Student: The target is the thiamine biosynthesis protein ThiS from Verrucomicrobiota: MKTVTVNGQPREVAASTAAELVEELGLPAPTVLVEINGKALHRSEWPTEAISEGGVIEILRVSAGG

The starting antibody Fv, heavy and light, is: VH: EVQLVQSGAELKKPGESLKISCKASGYTSDDYFFVWVRQMPGEGLEWMGSIYPGESIARYSLSFEGRVTFSVDKSTTTAYLQWSSLKVSDSAIYYCARTTVGPDYYNAMDPWGQGTLVTVSS VL: DIVMTQSPSSLSASVGDRVTITCRASQSSSGSFNWYQQKPGKAPKVLIYATDKLQSGIPSRFSGSGSGSHFTLTISSLQPEDFATYYCQERRSFFTFTFGQGTKVEIK

A model of the two together, with the target as the first chain:
């Protein structure tokens, strides 16, 4: 378990990658955008971008799902 | 098409509070950000910070953190920029702008509001 | 903080001249670079986005290029309506933007 910040709120997570984090949070992957430690991630980077202790994560819901 | 209309010019004294507005009209959604930009007289453009209405998440540049507050009223699609105590050095034109996250995730600032002139003098 | 440094800070040119404005980021970037034009009393408008893509409605005499920490805006043949101040801008994240100091282009 790691303590990270998601959208300004502390949270304990088991995820090791951005992809695992999106799944752990139960978010619909096609409708979210992810930024870790001030770096926005293309979806192709999610499986390899590591989640570290104290990581600062922004996850935004995009409403244009059509 | 989104249009941004800002509130009118303000003449204030040091120490007074102020809240200026930026109303988005036309085609609106929660997917866009409001961005605030300062332009001091005769100076360049300076990013102040951004706010995402869908989650009410705001981030500020280091120069402005703790000095201003952003907010959004989603029911009226209006963003606000607020000071609790104005200084003479706050005299400037303040622009709002829209930006979005598109296929490449990083769109430019488009459109811009017309600007709000704030004059702070004793 | 990231600093964007434009050069020159001002220039004088004649109609028909080729004008080049450069912008350097203090750190190498994988972000998005944009260029804006601002005329006195008006809000800025987008000329170039994503480094080299021309905004709809902008004349093809405007072009952008660059990578890493070094970016340029070129006006291939300066027109009377191009006398304005030009700003580079980087968007490094969802929320974060940085402007250059601006370049004022004046008629000779």
């Amino acid at each position: 378990m790691k303590t990270v910040t998601v959208n300004g709120q502390p949270r304990e997570v088991a995820a090791s990658t951005a992809a695992e984090l999106v799944e752990e949070l139960g978010l619909p992957a096609p409708t979210v955008l992810v930024e870790i430690n001030g770096k926005a991630l293309h979806r192709s980077e999610w499986p390899t971008e590591a989640i570290s202790e104290g990581g600062v994560i922004e996850i935004l819901r995009v409403s244009a799902g059509g | 098409e989104v249009q941004l209309v800002q509130s009118g010019a303000e003449l204030k004294k040091p120490g007074e509070s102020l809240k200026i507005s930026c109303k988005a009209s036309g085609y609106t959604s929660d997917d866009y950000f409001f961005v605030w930009v300062r332009q001091m007289p005769g100076e360049g453009l300076e990013w102040m910070g951004s706010i995402y209405p869908g989650e009410s998440i705001a981030r500020y540049s280091l120069s402005f953190e703790g000095r201003v507050t952003f907010s959004v009223d989603k029911s009226t699609t209006t963003a606000y920029l607020q000071w609790s105590s104005l200084k003479v050095s706050d005299s400037a034109i303040y622009y709002c702008a829209r930006t979005t996250v598109g296929p490449d995730y990083y769109n430019a600032m488009d459109p811009w509001g017309q600007g709000t002139l704030v004059t702070v003098s004793s | 903080d990231i600093v964007m440094t434009q050069s020159p800070s001002s220039l004088s040119a004649s109609v028909g001249d080729r004008v080049t404005i450069t912008c350097r980021a203090s750190q190498s970037s994988s972000g998005s670079f944009n260029w804006y034009q601002q005329k006195p009393g008006k809000a800025p408008k987008v000329l170039i986005y994503a480094t080299d893509k021309l905004q709809s409605g902008i004349p093809s005499r405007f072009s952008g290029s660059g990578s890493g920490s070094h970016f340029t805006l070129t006006i291939s043949s300066l027109q009377p309506e191009d006398f304005a101040t030009y700003y580079c801008q980087e968007r490094r994240s969802f929320f974060t933007f940085t402007f250059g100091q601006g370049t004022k282009v004046e008629i000779k």

Where do they meet?

Tutor: On target strand residues L33 to E35, E58, L60 and R61, and on nearby loops including A40, H42, V62 and S63. Numbering runs sequentially along each chain, rather than by an antibody scheme. Every structure and outcome here is a computed prediction about the interface, not a measurement.

Student: Does heavy Y to F at position 105 confer improved recognition of the target?

Tutor: Yes, predicted recognition improves, making this the current lead. Y105 rests against target H42, whereas F105 has no persistent partner in this model, so the contacts don't explain the gain.

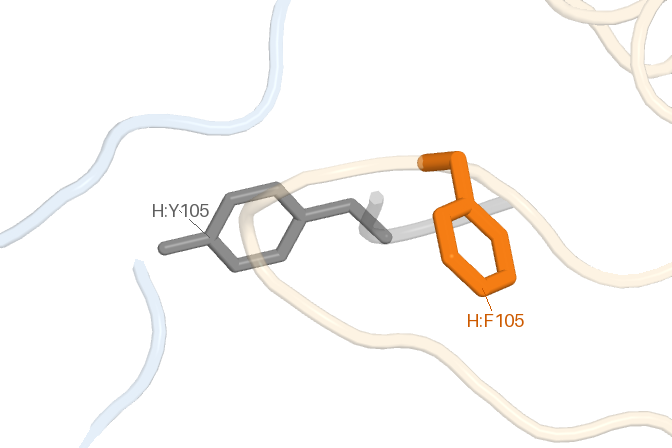
Heavy Y to F at position 105, old side chain gray and new orange, with no target residue (blue in other close-ups) near enough to draw. Only one of the repeated predictions is pictured each time, with dashes for its possible hydrogen bonds; the discussion ignores those that don't recur across predictions.

Student: What does heavy Y to E at position 106 do to the strength of the complex?

Tutor: It is predicted to weaken it, so Y106 stays. The tyrosine lies against target E35 and A40, hydrogen bonding to E35 and the backbone of G38 and A40. The variant cannot be placed reliably, but an acid beside E35 would plausibly be repelled.

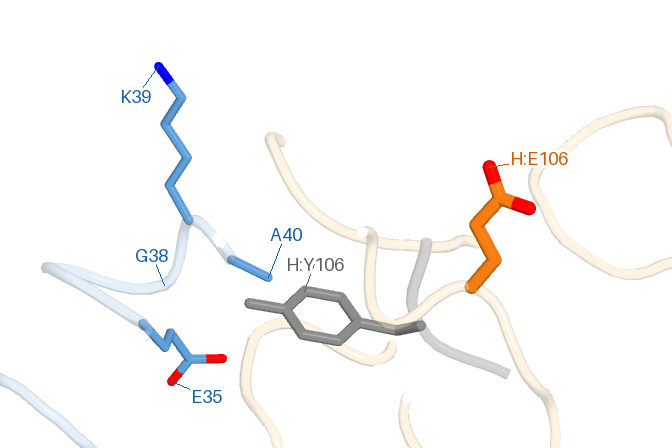
Heavy Y to E at position 106, overlaid on the earlier pose with target E35, G38, K39 and A40.

Student: Is binding preserved, improved or reduced following heavy P to L at position 103?

Tutor: Preserved, by prediction. P103 only grazes target H42. Leucine reaches target L33, and heavy D31 settles against target S63, but these additions bring no clear benefit. The current lead keeps proline.

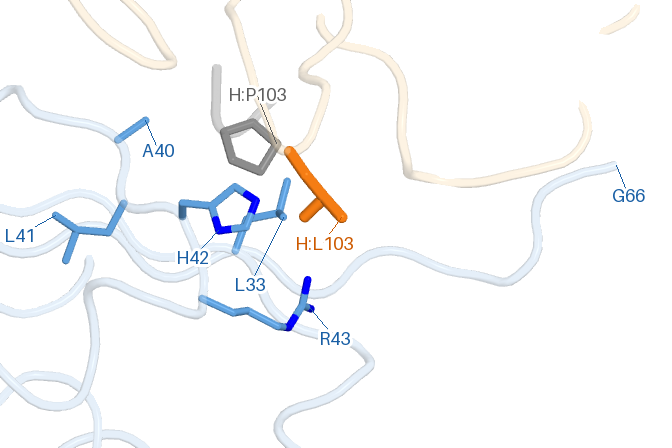
Heavy P to L at position 103, with target L33, A40, L41, H42, R43 and G66.

Student: Estimate whether heavy F to Y at position 33 improves, impairs or maintains binding.

Tutor: It likely impairs predicted binding, and is dropped. Heavy F33 sits against target L60, while the tyrosine variant has no dependable pose. A polar hydroxyl may fit poorly at this greasy contact.

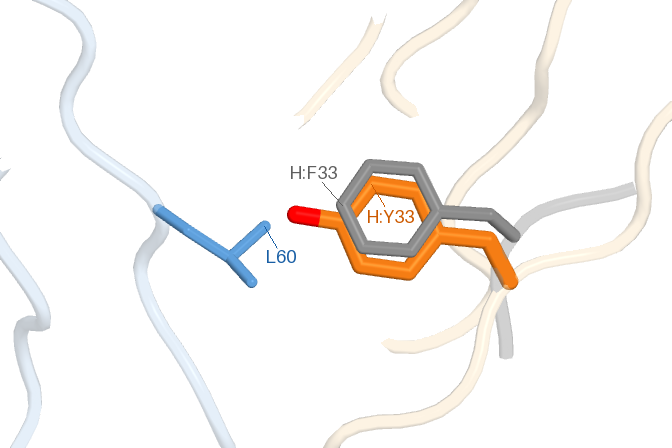
Heavy F to Y at position 33, beside target L60.

Student: Is binding better after light F to I at position 94, or not?

Tutor: It's predicted to be far worse, so F94 remains. Its ring spreads across target L33, V34, E35, E58 and L60, and its backbone hydrogen bonds to E35. The variant's placement is uncertain, but compact, branched isoleucine probably cannot cover that surface.

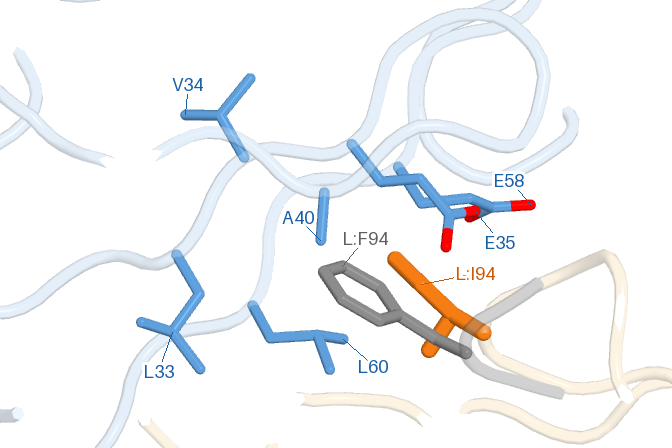
Light F to I at position 94, overlaid on the earlier pose with target L33, V34, E35, A40, E58 and L60.

Student: Does light F to L at position 95 improve recognition?

Tutor: No, predicted recognition worsens greatly, and the current lead stands. F95 presses on target E58 and L60. With no trustworthy pose for leucine, I can only infer that the ring's size and flatness matter beyond its hydrophobicity.

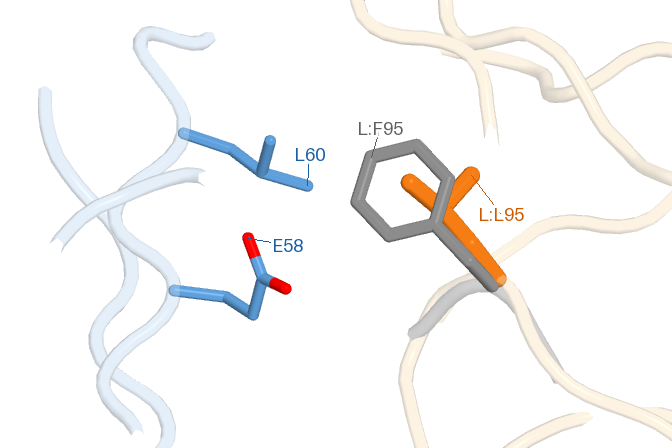
Light F to L at position 95, overlaid on the earlier pose with target E58 and L60.

Student: What do heavy D to T at position 30 and heavy G to R at position 54 together do to the complex?

Tutor: They strengthen it in the prediction, and both enter the current lead. Position 30 has no lasting target contact either way. G54 has none either, but arginine reaches target R61 and V62 and hydrogen bonds to the R61 backbone. That suggests an explanation, though neither change is tested alone.

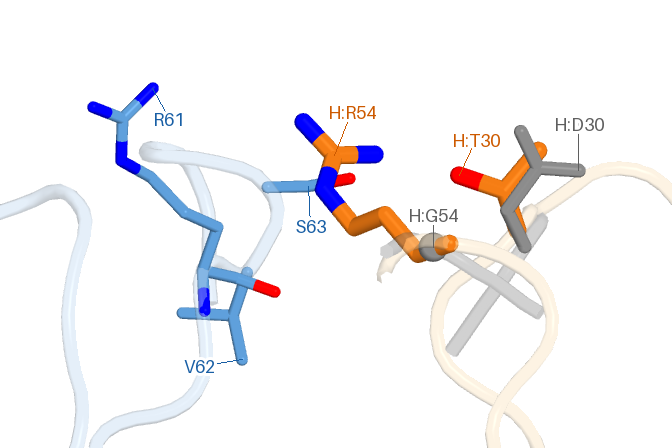
Heavy G to R at position 54 and D to T at position 30, with target R61, V62 and S63.

Student: Is binding preserved, improved or reduced following light S to T at position 93 with light F to L at position 94?

Tutor: Reduced, the model says, so neither is kept. T93 lies against target E35 and G38, where serine only brushes E35. L94 retains the backbone bond and touches E35 and L60, but gives up target L33, V34 and E58. Heavy Y106 also loses its bond to target A40. Lost coverage may be responsible, but the changes aren't separated.

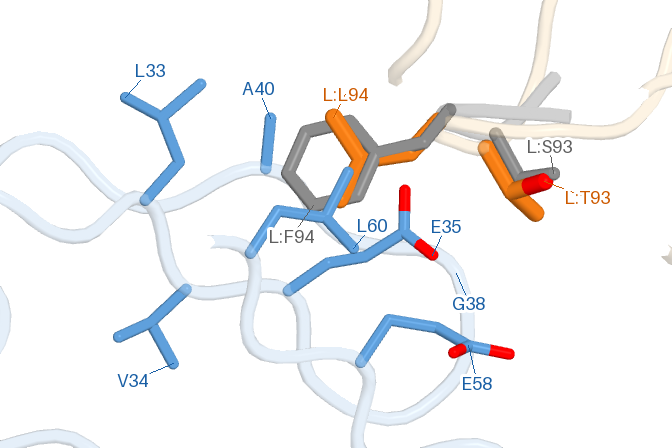
Light S to T at position 93 and F to L at position 94, with target L33, V34, E35, G38, A40, E58 and L60.

Student: Estimate the effect of heavy Y to L at position 106.

Tutor: It likely improves modelled binding by a large margin, and becomes the current lead. Leucine keeps contact with target A40 but sheds tyrosine's hydrogen bonds to E35 and the A40 backbone. Light R92 now bonds backbone to backbone with A40, and light S93 settles against target E35 and G38, though heavy D31 leaves target V62. The smaller nonpolar side chain may let the light loop seat more closely.

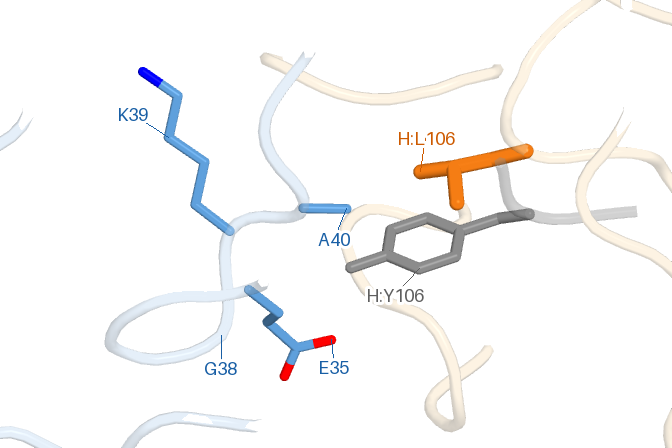
Heavy Y to L at position 106, with target E35, G38, K39 and A40.

Student: Is binding better after heavy F to I at position 33, or not?

Tutor: Not better; it's predicted to be worse, so phenylalanine stays. Isoleucine fails to maintain the contact with target L60. Taken with the tyrosine round, this suggests a need for both reach and a nonpolar tip.

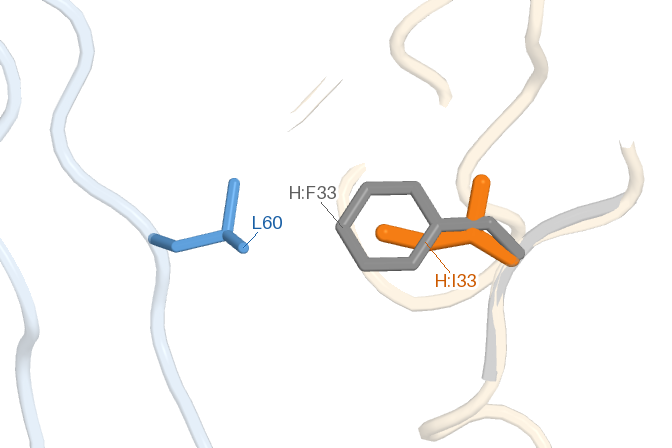
Heavy F to I at position 33, beside target L60.

Student: Does heavy R to T at position 59 improve recognition?

Tutor: No, predicted recognition falls sharply, and R59 is retained. Arginine forms a salt bridge with target E58, while short, neutral threonine finds no stable partner. Heavy E55 also loses its bond to target R61, and light S93 and F94 slip off target E35 and E58, respectively. New contacts with target V62 and K39 apparently don't compensate.

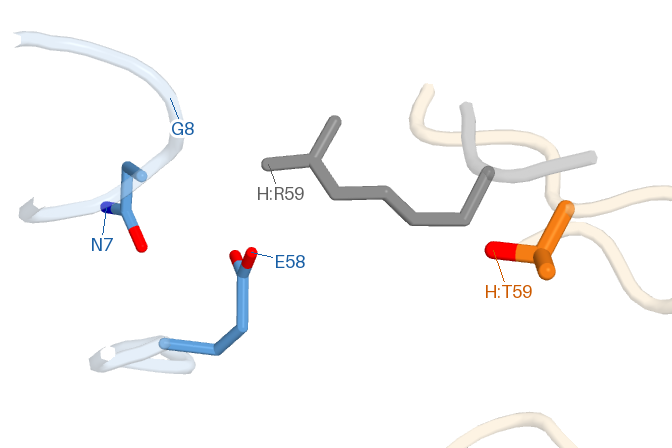
Heavy R to T at position 59, with target N7, G8 and E58.

Student: What do heavy R to Y at position 59 and light R to I at position 92 do to the strength of the complex?

Tutor: They weaken the modelled complex greatly, and both are discarded. Y59 replaces the salt bridge to target E58 with a hydrogen bond. I92 keeps the backbone bond to target A40, but light S93 loses target E35 and G38. Losing the charge pair fits the threonine result, although the light change could contribute.

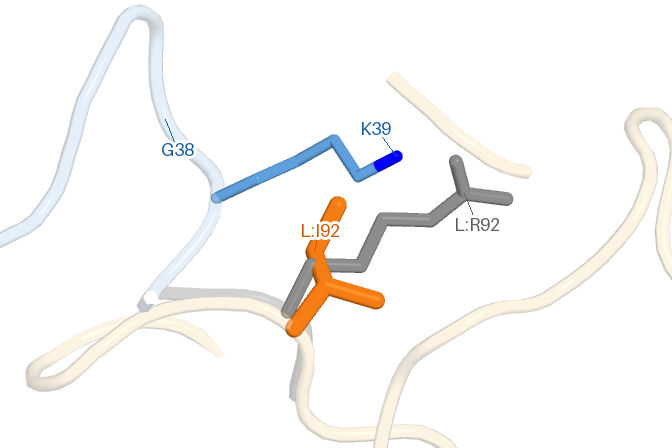
Light R to I at position 92, with target G38 and K39.

Student: Is binding preserved, improved or reduced following heavy F to Y at position 105 with heavy L to Y at position 106?

Tutor: Greatly reduced, by prediction, so the current lead holds. In it, F105 now rests on target A40, L41 and H42, contacts that Y105 lacks. Y106 regains its bonds to target E35 and A40, while light R92 and S93 lose their hold. This mirrors the earlier leucine round, suggesting that tyrosine's bonds come at the light loop's expense.

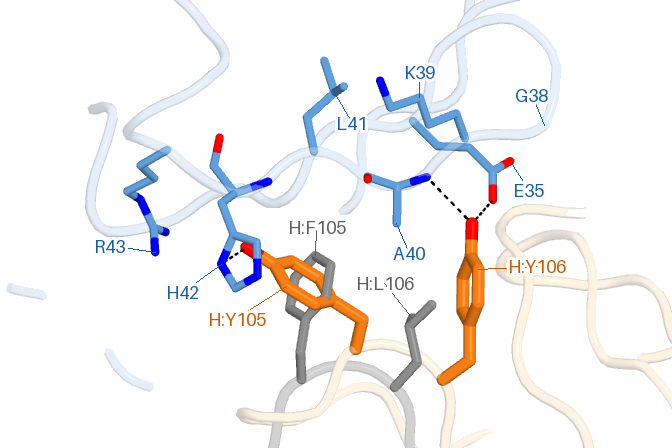
Heavy F to Y at position 105 and L to Y at position 106, with target E35 and G38 through R43.

Student: Estimate whether heavy L to E at position 106 improves, impairs or maintains binding.

Tutor: It likely impairs it severely in the model, so leucine stays. Glutamate trades target A40 for H42, and light F94 loses target E58. Both glutamate rounds suggest that negative charge suits this spot poorly.

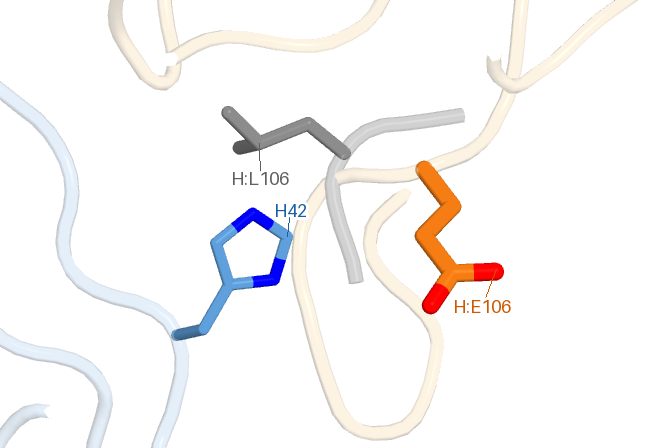
Heavy L to E at position 106, with the old binder overlaid on the new pose near target H42.

Student: Is binding better after light S to R at position 93 with light F to M at position 94, or not?

Tutor: It's predicted to be much worse, and neither carries forward. R93 swaps contact with target E35 and G38 for a salt bridge to E58. M94 keeps much of phenylalanine's footprint but misses target A40 and E58. Heavy L106 also leaves A40, while heavy V101 and D104 gain target V62 and H42. Looser packing may outweigh the new charge pair, though neither change is isolated.

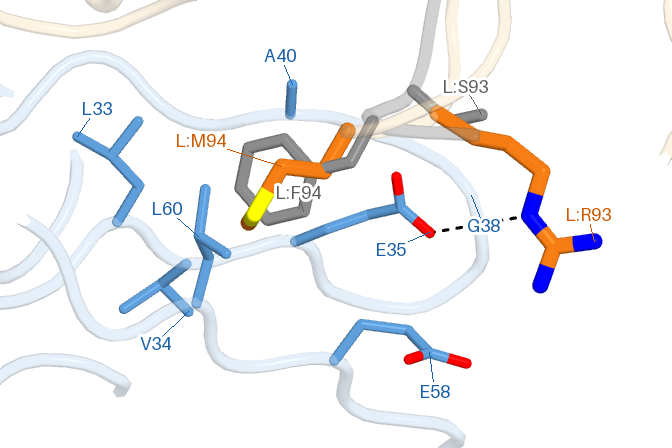
Light S to R at position 93 and F to M at position 94, with target L33, V34, E35, G38, A40, E58 and L60.

Student: Which design comes out best overall?

Tutor: The one with heavy D to T at position 30, G to R at position 54, Y to F at position 105 and Y to L at position 106. It is predicted to bind far better than the start, with a confidently modelled interface: VH: EVQLVQSGAELKKPGESLKISCKASGYTSTDYFFVWVRQMPGEGLEWMGSIYPRESIARYSLSFEGRVTFSVDKSTTTAYLQWSSLKVSDSAIYYCARTTVGPDFLNAMDPWGQGTLVTVSS VL: DIVMTQSPSSLSASVGDRVTITCRASQSSSGSFNWYQQKPGKAPKVLIYATDKLQSGIPSRFSGSGSGSHFTLTISSLQPEDFATYYCQERRSFFTFTFGQGTKVEIK

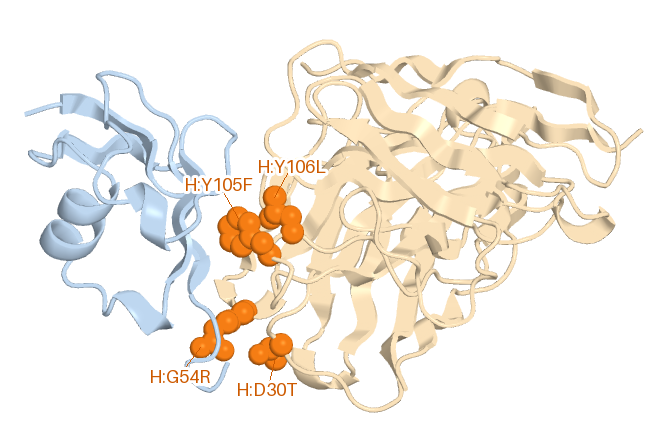
The final complex, target pale blue and binder pale orange, with side chains that differ from the start as orange spheres.

Student: So what does this target want from a binder?

Tutor: The predictions favor phenylalanines around target L60, at heavy 33, light 94 and light 95, with light 94 also spanning target L33 to E35. They favor arginine at heavy 59, opposite target E58. Near target A40, they favor nonpolar F105 and L106 on the heavy chain, alongside the backbone bond from light R92. Heavy R54 against target R61 and V62 looks useful, with the caveat that it arrives together with T30.

They argue against aliphatic replacements for the rings around L60, a hydroxyl at heavy 33, a neutral residue at heavy 59, and an acid or tyrosine at heavy 106. An extra hydrogen bond or salt bridge is no assurance of better predicted binding when neighboring contacts are lost with it.